Biochemist: The target is bacterial hemerythrin, with this sequence: MKDELHINIPAMDEKHDEFLQILSLIKSCTSKQFLPLFSELIEHTREHFSFEEKLMDKYEFYAKTEHKEEHKNLLGEMEYFYAQAQKMPMFGKSYINDYAYDKFKRHVINIDSQFAMFLKERNIELQ

The starting design is a 65-residue minibinder: STRALKDALDAAVAEAARGFFRELMRTGDWPRLKRKFDALGREAVPVLDVLNPLDERERRARFGQ

Here is the predicted structure of the unmutated complex.
């Protein structure tokens, strides 16, 4: 299990680990498994972002508008390349192999870490 | 052979897609790059469909859906 996406908020770290687990399955899957697993990655990400946004609202996170826009953009890219993969699987495979990890890592390091710092500063502990 | 031509075209499209994602990560300019990717797809997908008759047979095998 890679710790590079851990920000020391257990609930978020668990979701980041799950993202990497699904991504690993997609990278090693059969052609028939590709689109279902990609859909699972998108749905997992949607649920994860929805959970975070509810917390940002609950605790009145000062940068919640910026975070919600970043979530929308990331999901929009995923959904766009899922649709492209339905036309030509290699478009989705390249998204997964060449972009998805780096994009998600940048989001965790630059965006999620800001929310994690906010929670720690206020001694807010999530489950 | 037709299969060799399809394999070569698939490889070329995959390499172009890899270059696209490197540029997207570097610049973050999604609106511009999405427009470029749309154009790439419009040109490549019809050619690959013509070269891949097994996809047509697979679609017909789902008769009644």
């Amino acid at each position: 299990m890679k710790d590079e996406l851990h920000i020391n908020i257990p609930a978020m770290d668990e979701k980041h680990d799950e993202f990497l687990q699904i991504l690993s399955l997609i990278k090693s899957c059969t052609s028939k498994q590709f689109l279902p697993l990609f859909s699972e990655l998108i749905e997992h990400t949607r649920e994860h972002f929805s959970f975070e946004e509810k917390l940002m609202d609950k605790y009145e996170f000062y940068a919640k508008t910026e975070h919600k826009e970043e979530h929308k953009n990331l999901l929009g890219e995923m959904e766009y390349f899922y649709a492209q993969a339905q036309k030509m699987p290699m478009f989705g495979k390249s998204y997964i192999n060449d972009y998805a990890y780096d994009k998600f890592k940048r989001h965790v390091i630059n965006i999620d870490s800001q929310f994690a710092m906010f929670l720690k500063e206020r001694n807010i502990e999530l489950q | 052979s037709t299969r060799a031509l399809k394999d070569a075209l698939d490889a070329a499209v995959a390499e172009a897609a890899r270059g696209f994602f490197r540029e997207l990560m570097r610049t973050g300019d999604w609106p511009r790059l999405k427009r470029k990717f749309d154009a790439l797809g419009r040109e490549a997908v019809p050619v690959l469909d013509v070269l891949n008759p097994l996809d047509e047979r697979e679609r017909r095998a789902r008769f009644g859906q």

How does it sit on the target?

Structural biologist: The structures here are modeled and every effect on binding is predicted, with nothing measured. Two binder helices cover a mostly helical patch of the target from E77 to R106, so residue numbers in that range always mean the target.

On binder helix 1, D10 and V13 meet target M90, F21 nestles among F81, S94, Y95 and Y99, and M25 reaches Y99, D102, K103 and R106. On helix 2, W30, K34, F37 and D38 surround target Y80, while V45 and L48 rest against the loop residue M88.

Biochemist: What happens with V13F and W30M together?

Structural biologist: Predicted affinity is about the same. The larger F13 keeps target M90 and trades F91 for M88, while M30 covers E77, Y80 and F81 as tryptophan did. Other helix 1 residues pick up F91, which may offset losses elsewhere. The starting design remains the current lead.

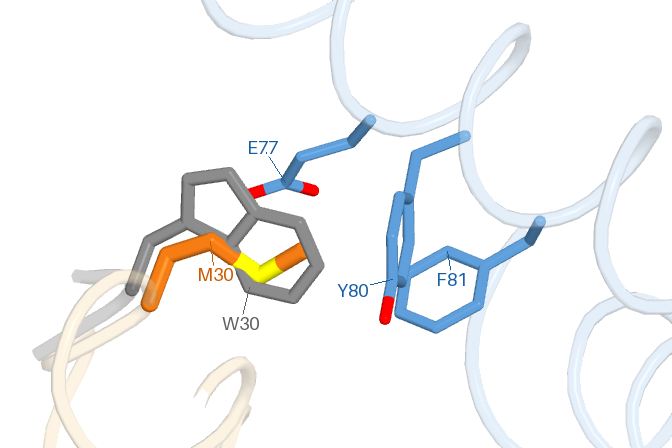
W30M beside target E77, Y80 and F81, with the old side chain gray, the new one orange and target residues blue. In every panel, a dashed line is a polar contact in that particular model; some don't hold up in repeat predictions, and the text doesn't count them.

Biochemist: And A44T, on helix 2?

Structural biologist: It is computed to be neutral. Threonine adds a hydroxyl and a methyl group, yet like alanine it only grazes target M88.

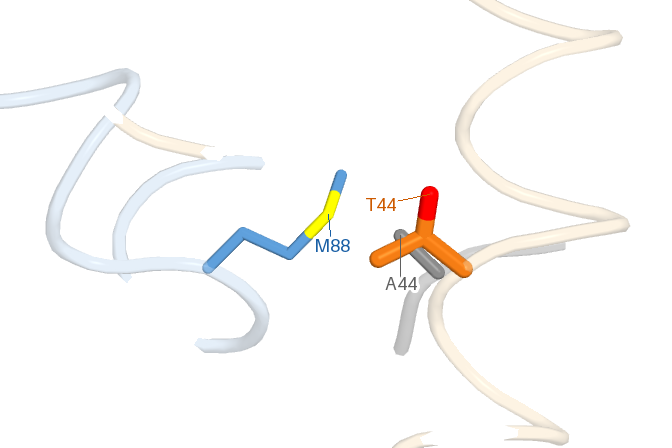
A44T with target M88.

Biochemist: What about D10W with A17D?

Structural biologist: That mutant is far less likely to bind, by the model. Originally D10 lies against target M90 and A17 just reaches S94, but the mutant cannot be placed reliably, so its contacts are unknown. Burying a charge at 17 could be costly, as could fitting tryptophan at 10, and the two can't be separated.

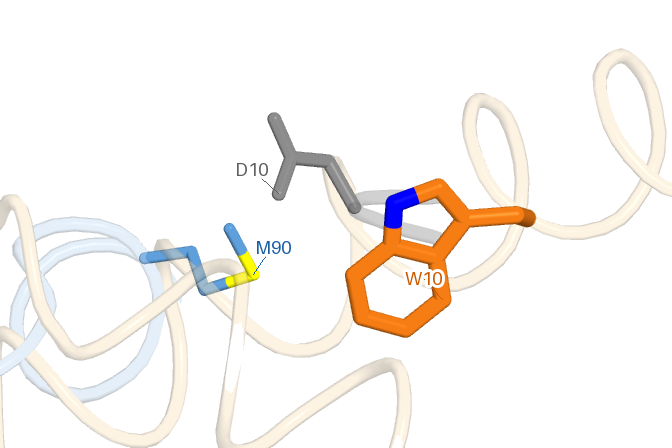
D10W near target M90, with the mutant laid onto the earlier design's pose.

Biochemist: How does G41F fare?

Structural biologist: Predicted affinity hardly moves. Glycine at this helix 2 position has no lasting contact, whereas phenylalanine reaches target K87, M88 and F91. Binder D10 meanwhile loses M90. There seems to be room for a ring, without a clear reward for it.

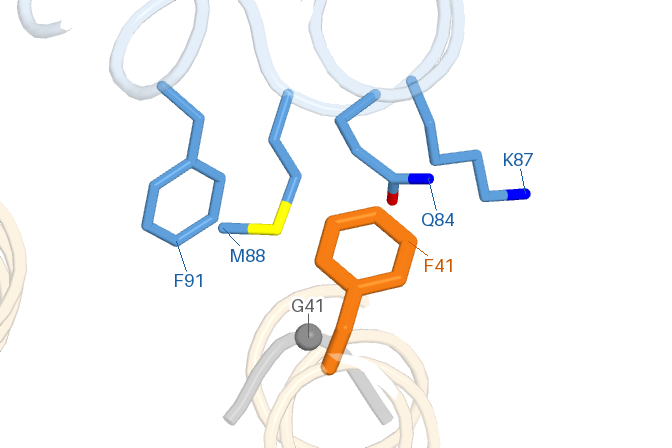
G41F among target Q84, K87, M88 and F91.

Biochemist: What does K34Q do?

Structural biologist: It is expected to leave affinity much as it is. Glutamine leans on target Y80 as lysine does, suggesting that this contact doesn't need a positive charge.

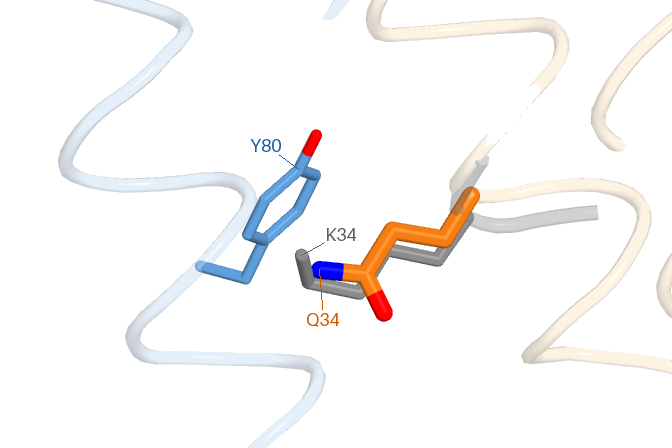
K34Q beside target Y80.

Biochemist: And N52E?

Structural biologist: The mutant is about as likely to bind, by the model. Neither side chain engages the target from this part of helix 2, so the new charge has no evident partner there.

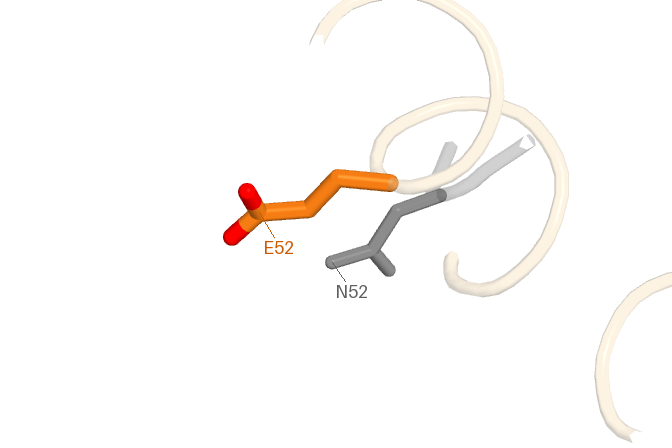
N52E, with no target residue near enough to draw.

Biochemist: Back on helix 1, what about A14T?

Structural biologist: Predicted affinity is similar. Alanine skims target M90, and threonine skims both M90 and S94. A salt bridge appears between binder R18 and target D98, but the starting design is still the current lead.

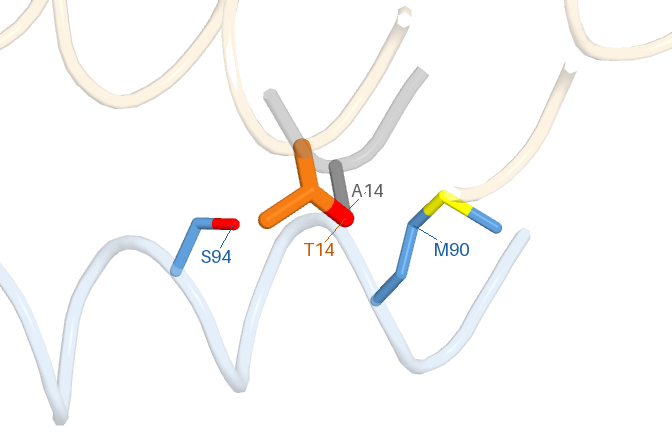
A14T with target M90 and S94.

Biochemist: What comes of pairing A17K with L24E?

Structural biologist: Predicted affinity decreases sharply, and no dependable binding arrangement emerges. In the current lead, A17 sits near target S94 and L24 lies against Y99. Both edits put a charge in place of a nonpolar side chain, plausibly a poor match for this aromatic surface, though either could be responsible.

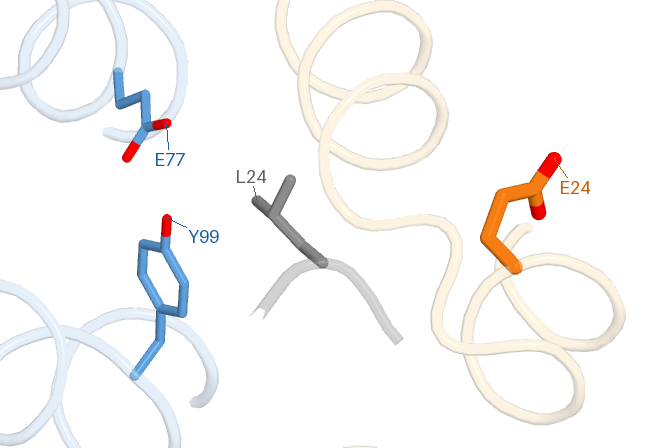
L24E near target E77 and Y99, with the mutant laid onto the earlier design's pose.

Biochemist: And A17L?

Structural biologist: This edit is computed to be strongly favorable. Where alanine only brushes target S94, leucine settles against M90, F91 and S94. Binder V45 also gains F91, and R62 gains P89. Leucine probably fills a hydrophobic space that alanine leaves open. This mutant becomes the current lead.

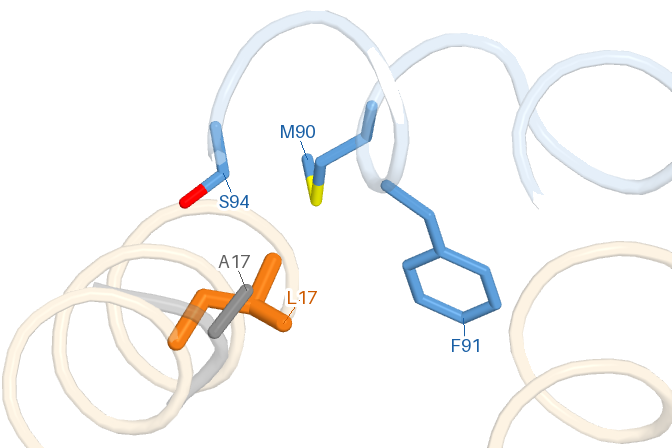
A17L among target M90, F91 and S94.

Biochemist: With L17 in place, what does K34R do?

Structural biologist: Predicted affinity holds steady. Arginine takes over lysine's contact with target Y80, consistent with another long side chain serving equally well against the ring.

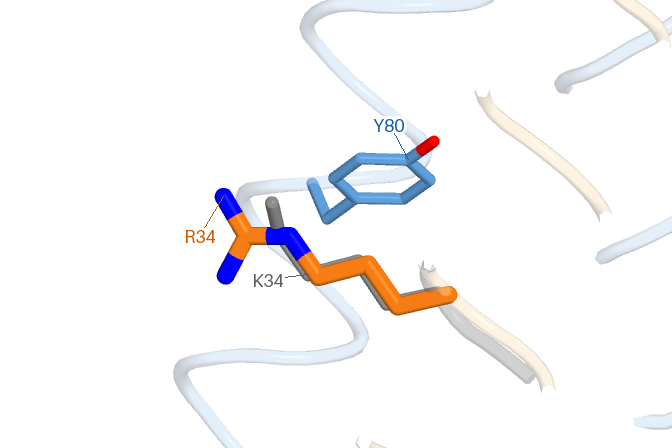
K34R beside target Y80.

Biochemist: How about A16R?

Structural biologist: No real change in affinity is expected. Although it adjoins L17 on helix 1, position 16 makes no consistent target contact as either residue. Binder R62 loses target P89 at no apparent cost.

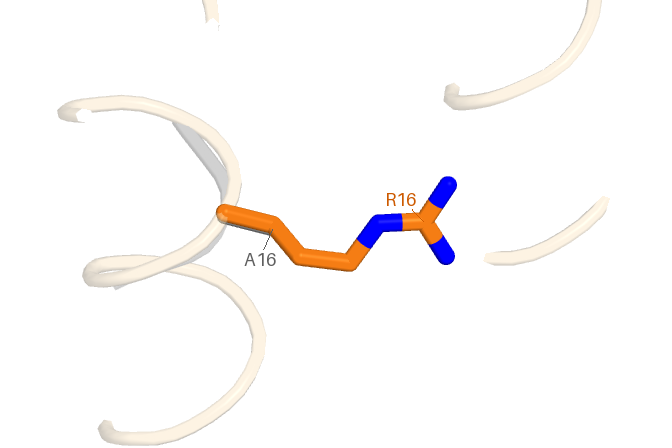
A16R, with no target residue close enough to show.

Biochemist: And L33M, on helix 2?

Structural biologist: It is computed to be neutral. One hydrophobic side chain replaces another, and neither stays in touch with the target in this design. Again R62 leaves P89.

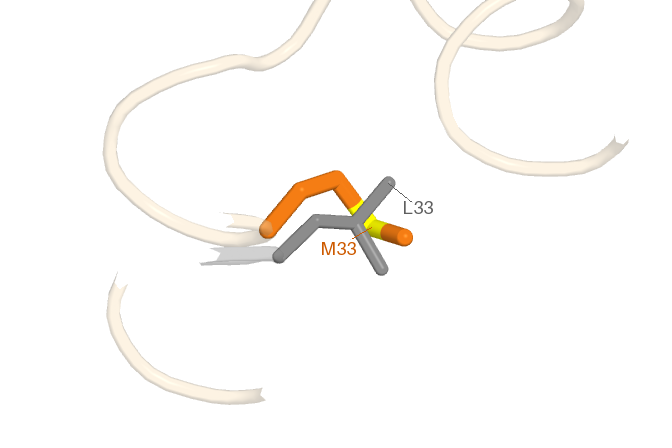
L33M, with no target residue within drawing range.

Biochemist: What is the effect of V45I?

Structural biologist: Binding is about equally likely, by the model. Isoleucine keeps valine's contacts with target M88 and F91 and extends to K87, while R62 loses P89. The extra carbon seems merely tolerated, and the current lead still carries only A17L.

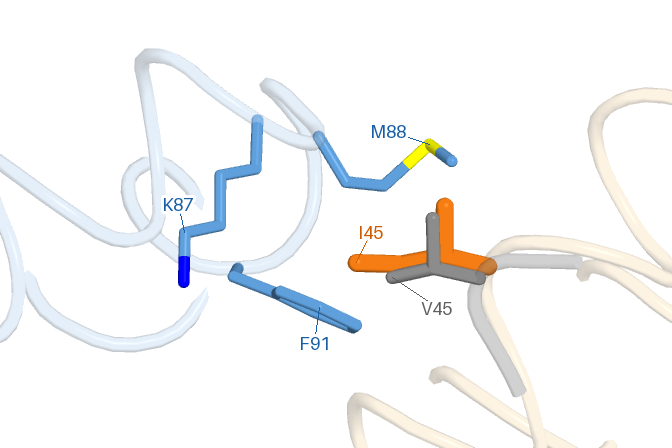
V45I with target K87, M88 and F91.

Biochemist: What about F37T together with F63Y?

Structural biologist: Predicted affinity is much higher. Both sit on helix 2. The smaller T37 retains target Y80, F81 and F91 but gives up Q84, and Y63 no longer holds the contacts F63 makes with Q86 and K87. On helix 1, L9 gains M88 and V13 gains M88 and F91, although L17 loses M90 and F20 loses F81.

Removing a bulky ring may let the helices settle differently, but the contacts don't fully explain the gain, and neither edit can be credited alone. Both join A17L in the current lead.

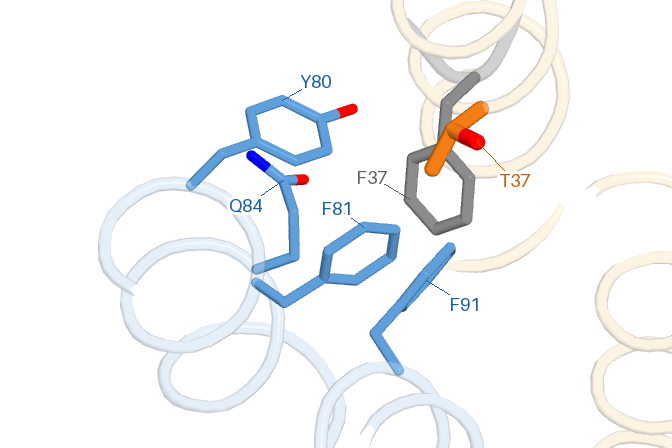
F37T among target Y80, F81, Q84 and F91.

Biochemist: On that background, how do L33M and G41Y fare?

Structural biologist: Together they leave predicted affinity about level. L33 now rests on target F81, and methionine loosens that contact. Tyrosine at 41 reaches Q84, K87 and F91, where glycine only grazes F91, and binder D49 forms a salt bridge with K87. Gains and losses may cancel, and neither edit is kept.

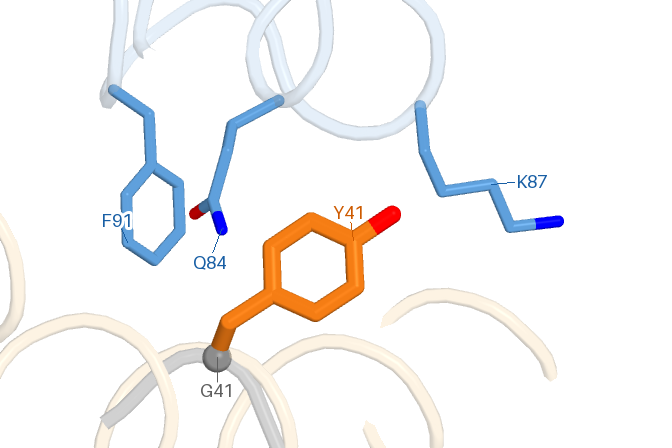
G41Y with target Q84, K87 and F91.

Biochemist: What happens with K34G?

Structural biologist: It is expected to reduce affinity greatly. Position 34 loses target Y80, the binder shifts, and the recently gained contacts of L9 and V13 disappear. Since glutamine and arginine are tolerated in earlier designs, the likely need is a side chain long enough to cover Y80. Glycine's flexibility may also weaken the helix.

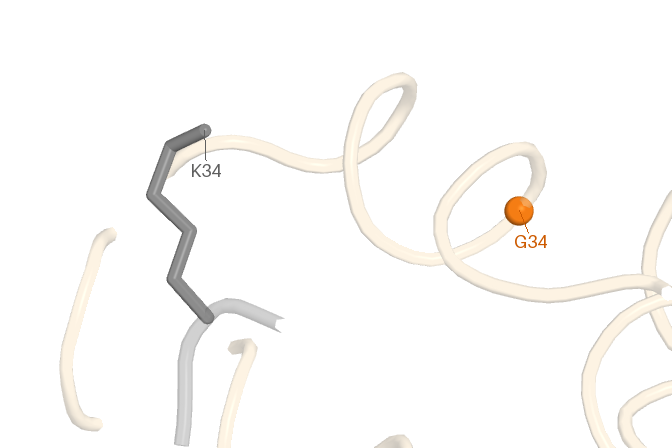
K34G, with the old binder laid onto the new pose and no target residue close enough to draw.

Biochemist: And F21L, on helix 1?

Structural biologist: Predicted affinity is essentially unchanged. Leucine keeps target F81, S94 and Y99 but loses Y95, and binder T37 and A44 slip off F81 and M88 respectively. A sizable aliphatic group apparently suffices here, though the current lead keeps F21.

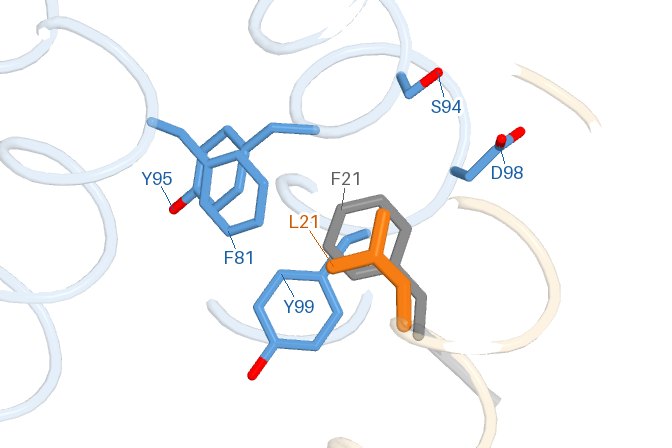
F21L among target F81, S94, Y95, D98 and Y99.

Biochemist: What about D38M combined with G41Y?

Structural biologist: The pair is computed to be unfavorable. D38 hydrogen-bonds to target Y80, including through a backbone group, whereas methionine simply lies against it. Binder T37 switches to hydrogen bonding with Y80 and loses its packing there and on F91. Y41 again reaches Q84, K87 and F91.

Because G41Y is tolerated alongside L33M, I suspect the loss of aspartate's hydrogen bonding, but no mutant isolates D38M. Neither edit is carried forward.

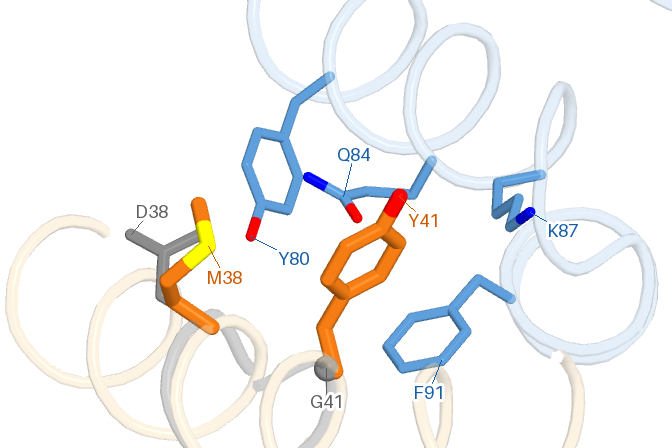
G41Y and D38M with target Y80, Q84, K87 and F91.

Biochemist: And D10L with L17V?

Structural biologist: Predicted affinity is far lower. L10 still meets target M90 and V17 still meets F91 and S94, so their partners don't explain it. Elsewhere, L9 loses M88, M25 loses K103, and the backbone hydrogen bond between D38 and Y80 gives way to one involving K34. Valine is shorter than leucine and less suited to a helix, so it may fill the space poorly, but D10L could also contribute.

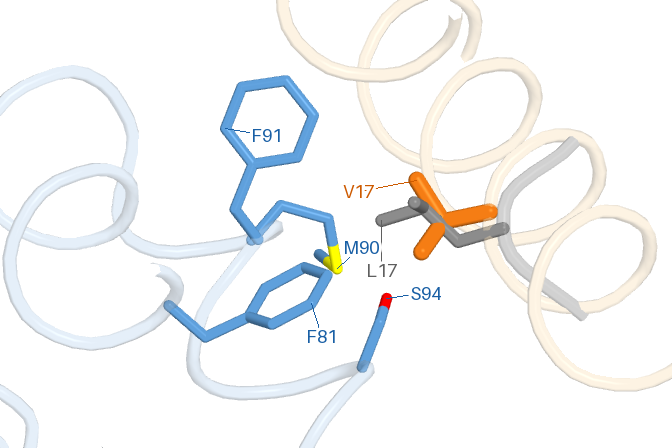
L17V among target F81, M90, F91 and S94.

Biochemist: Which design comes out best overall?

Structural biologist: The one carrying A17L, F37T and F63Y, which has a confidently modeled interface and far higher predicted affinity than the start.

Its sequence is: STRALKDALDAAVAEALRGFFRELMRTGDWPRLKRKTDALGREAVPVLDVLNPLDERERRARYGQ

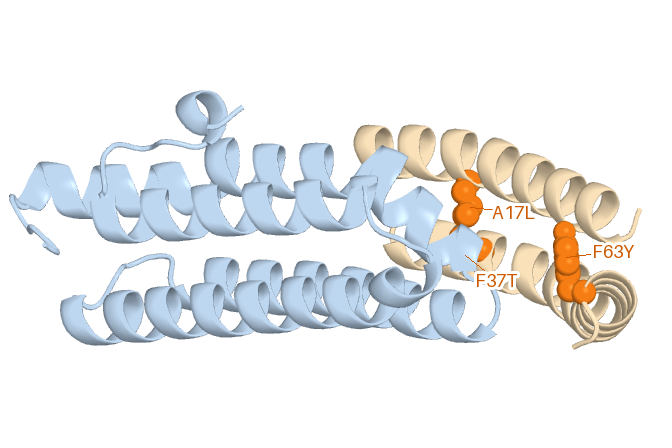
The whole final complex, with the target pale blue, the binder pale orange and side chains that differ from the start as orange spheres.

Biochemist: So what does this target want from a binder?

Structural biologist: The predictions favor a hydrophobic face on helix 1. The clearest preference is leucine at 17, against target F91 and S94. Around it, L9 and V13 cover target M88, phenylalanine or leucine at 21 meets F81 and Y99, and L24 and M25 continue along Y99. Binder R18 adds a salt bridge to target D98.

On helix 2, they favor surrounding target Y80, with a large nonpolar residue at 30, a long side chain at 34 and probably a hydrogen-bonding aspartate at 38. Threonine at 37 is favored together with tyrosine at 63. Extra bulk at 41, 44 or 45 brings no clear predicted benefit, nor does charge at 16 or 52, away from the interface.

The predictions argue against glycine at 34. With less certainty, because those edits come in pairs, they also discourage a charge or valine at 17, glutamate at 24, and hydrophobic replacements for the aspartates at 10 and 38.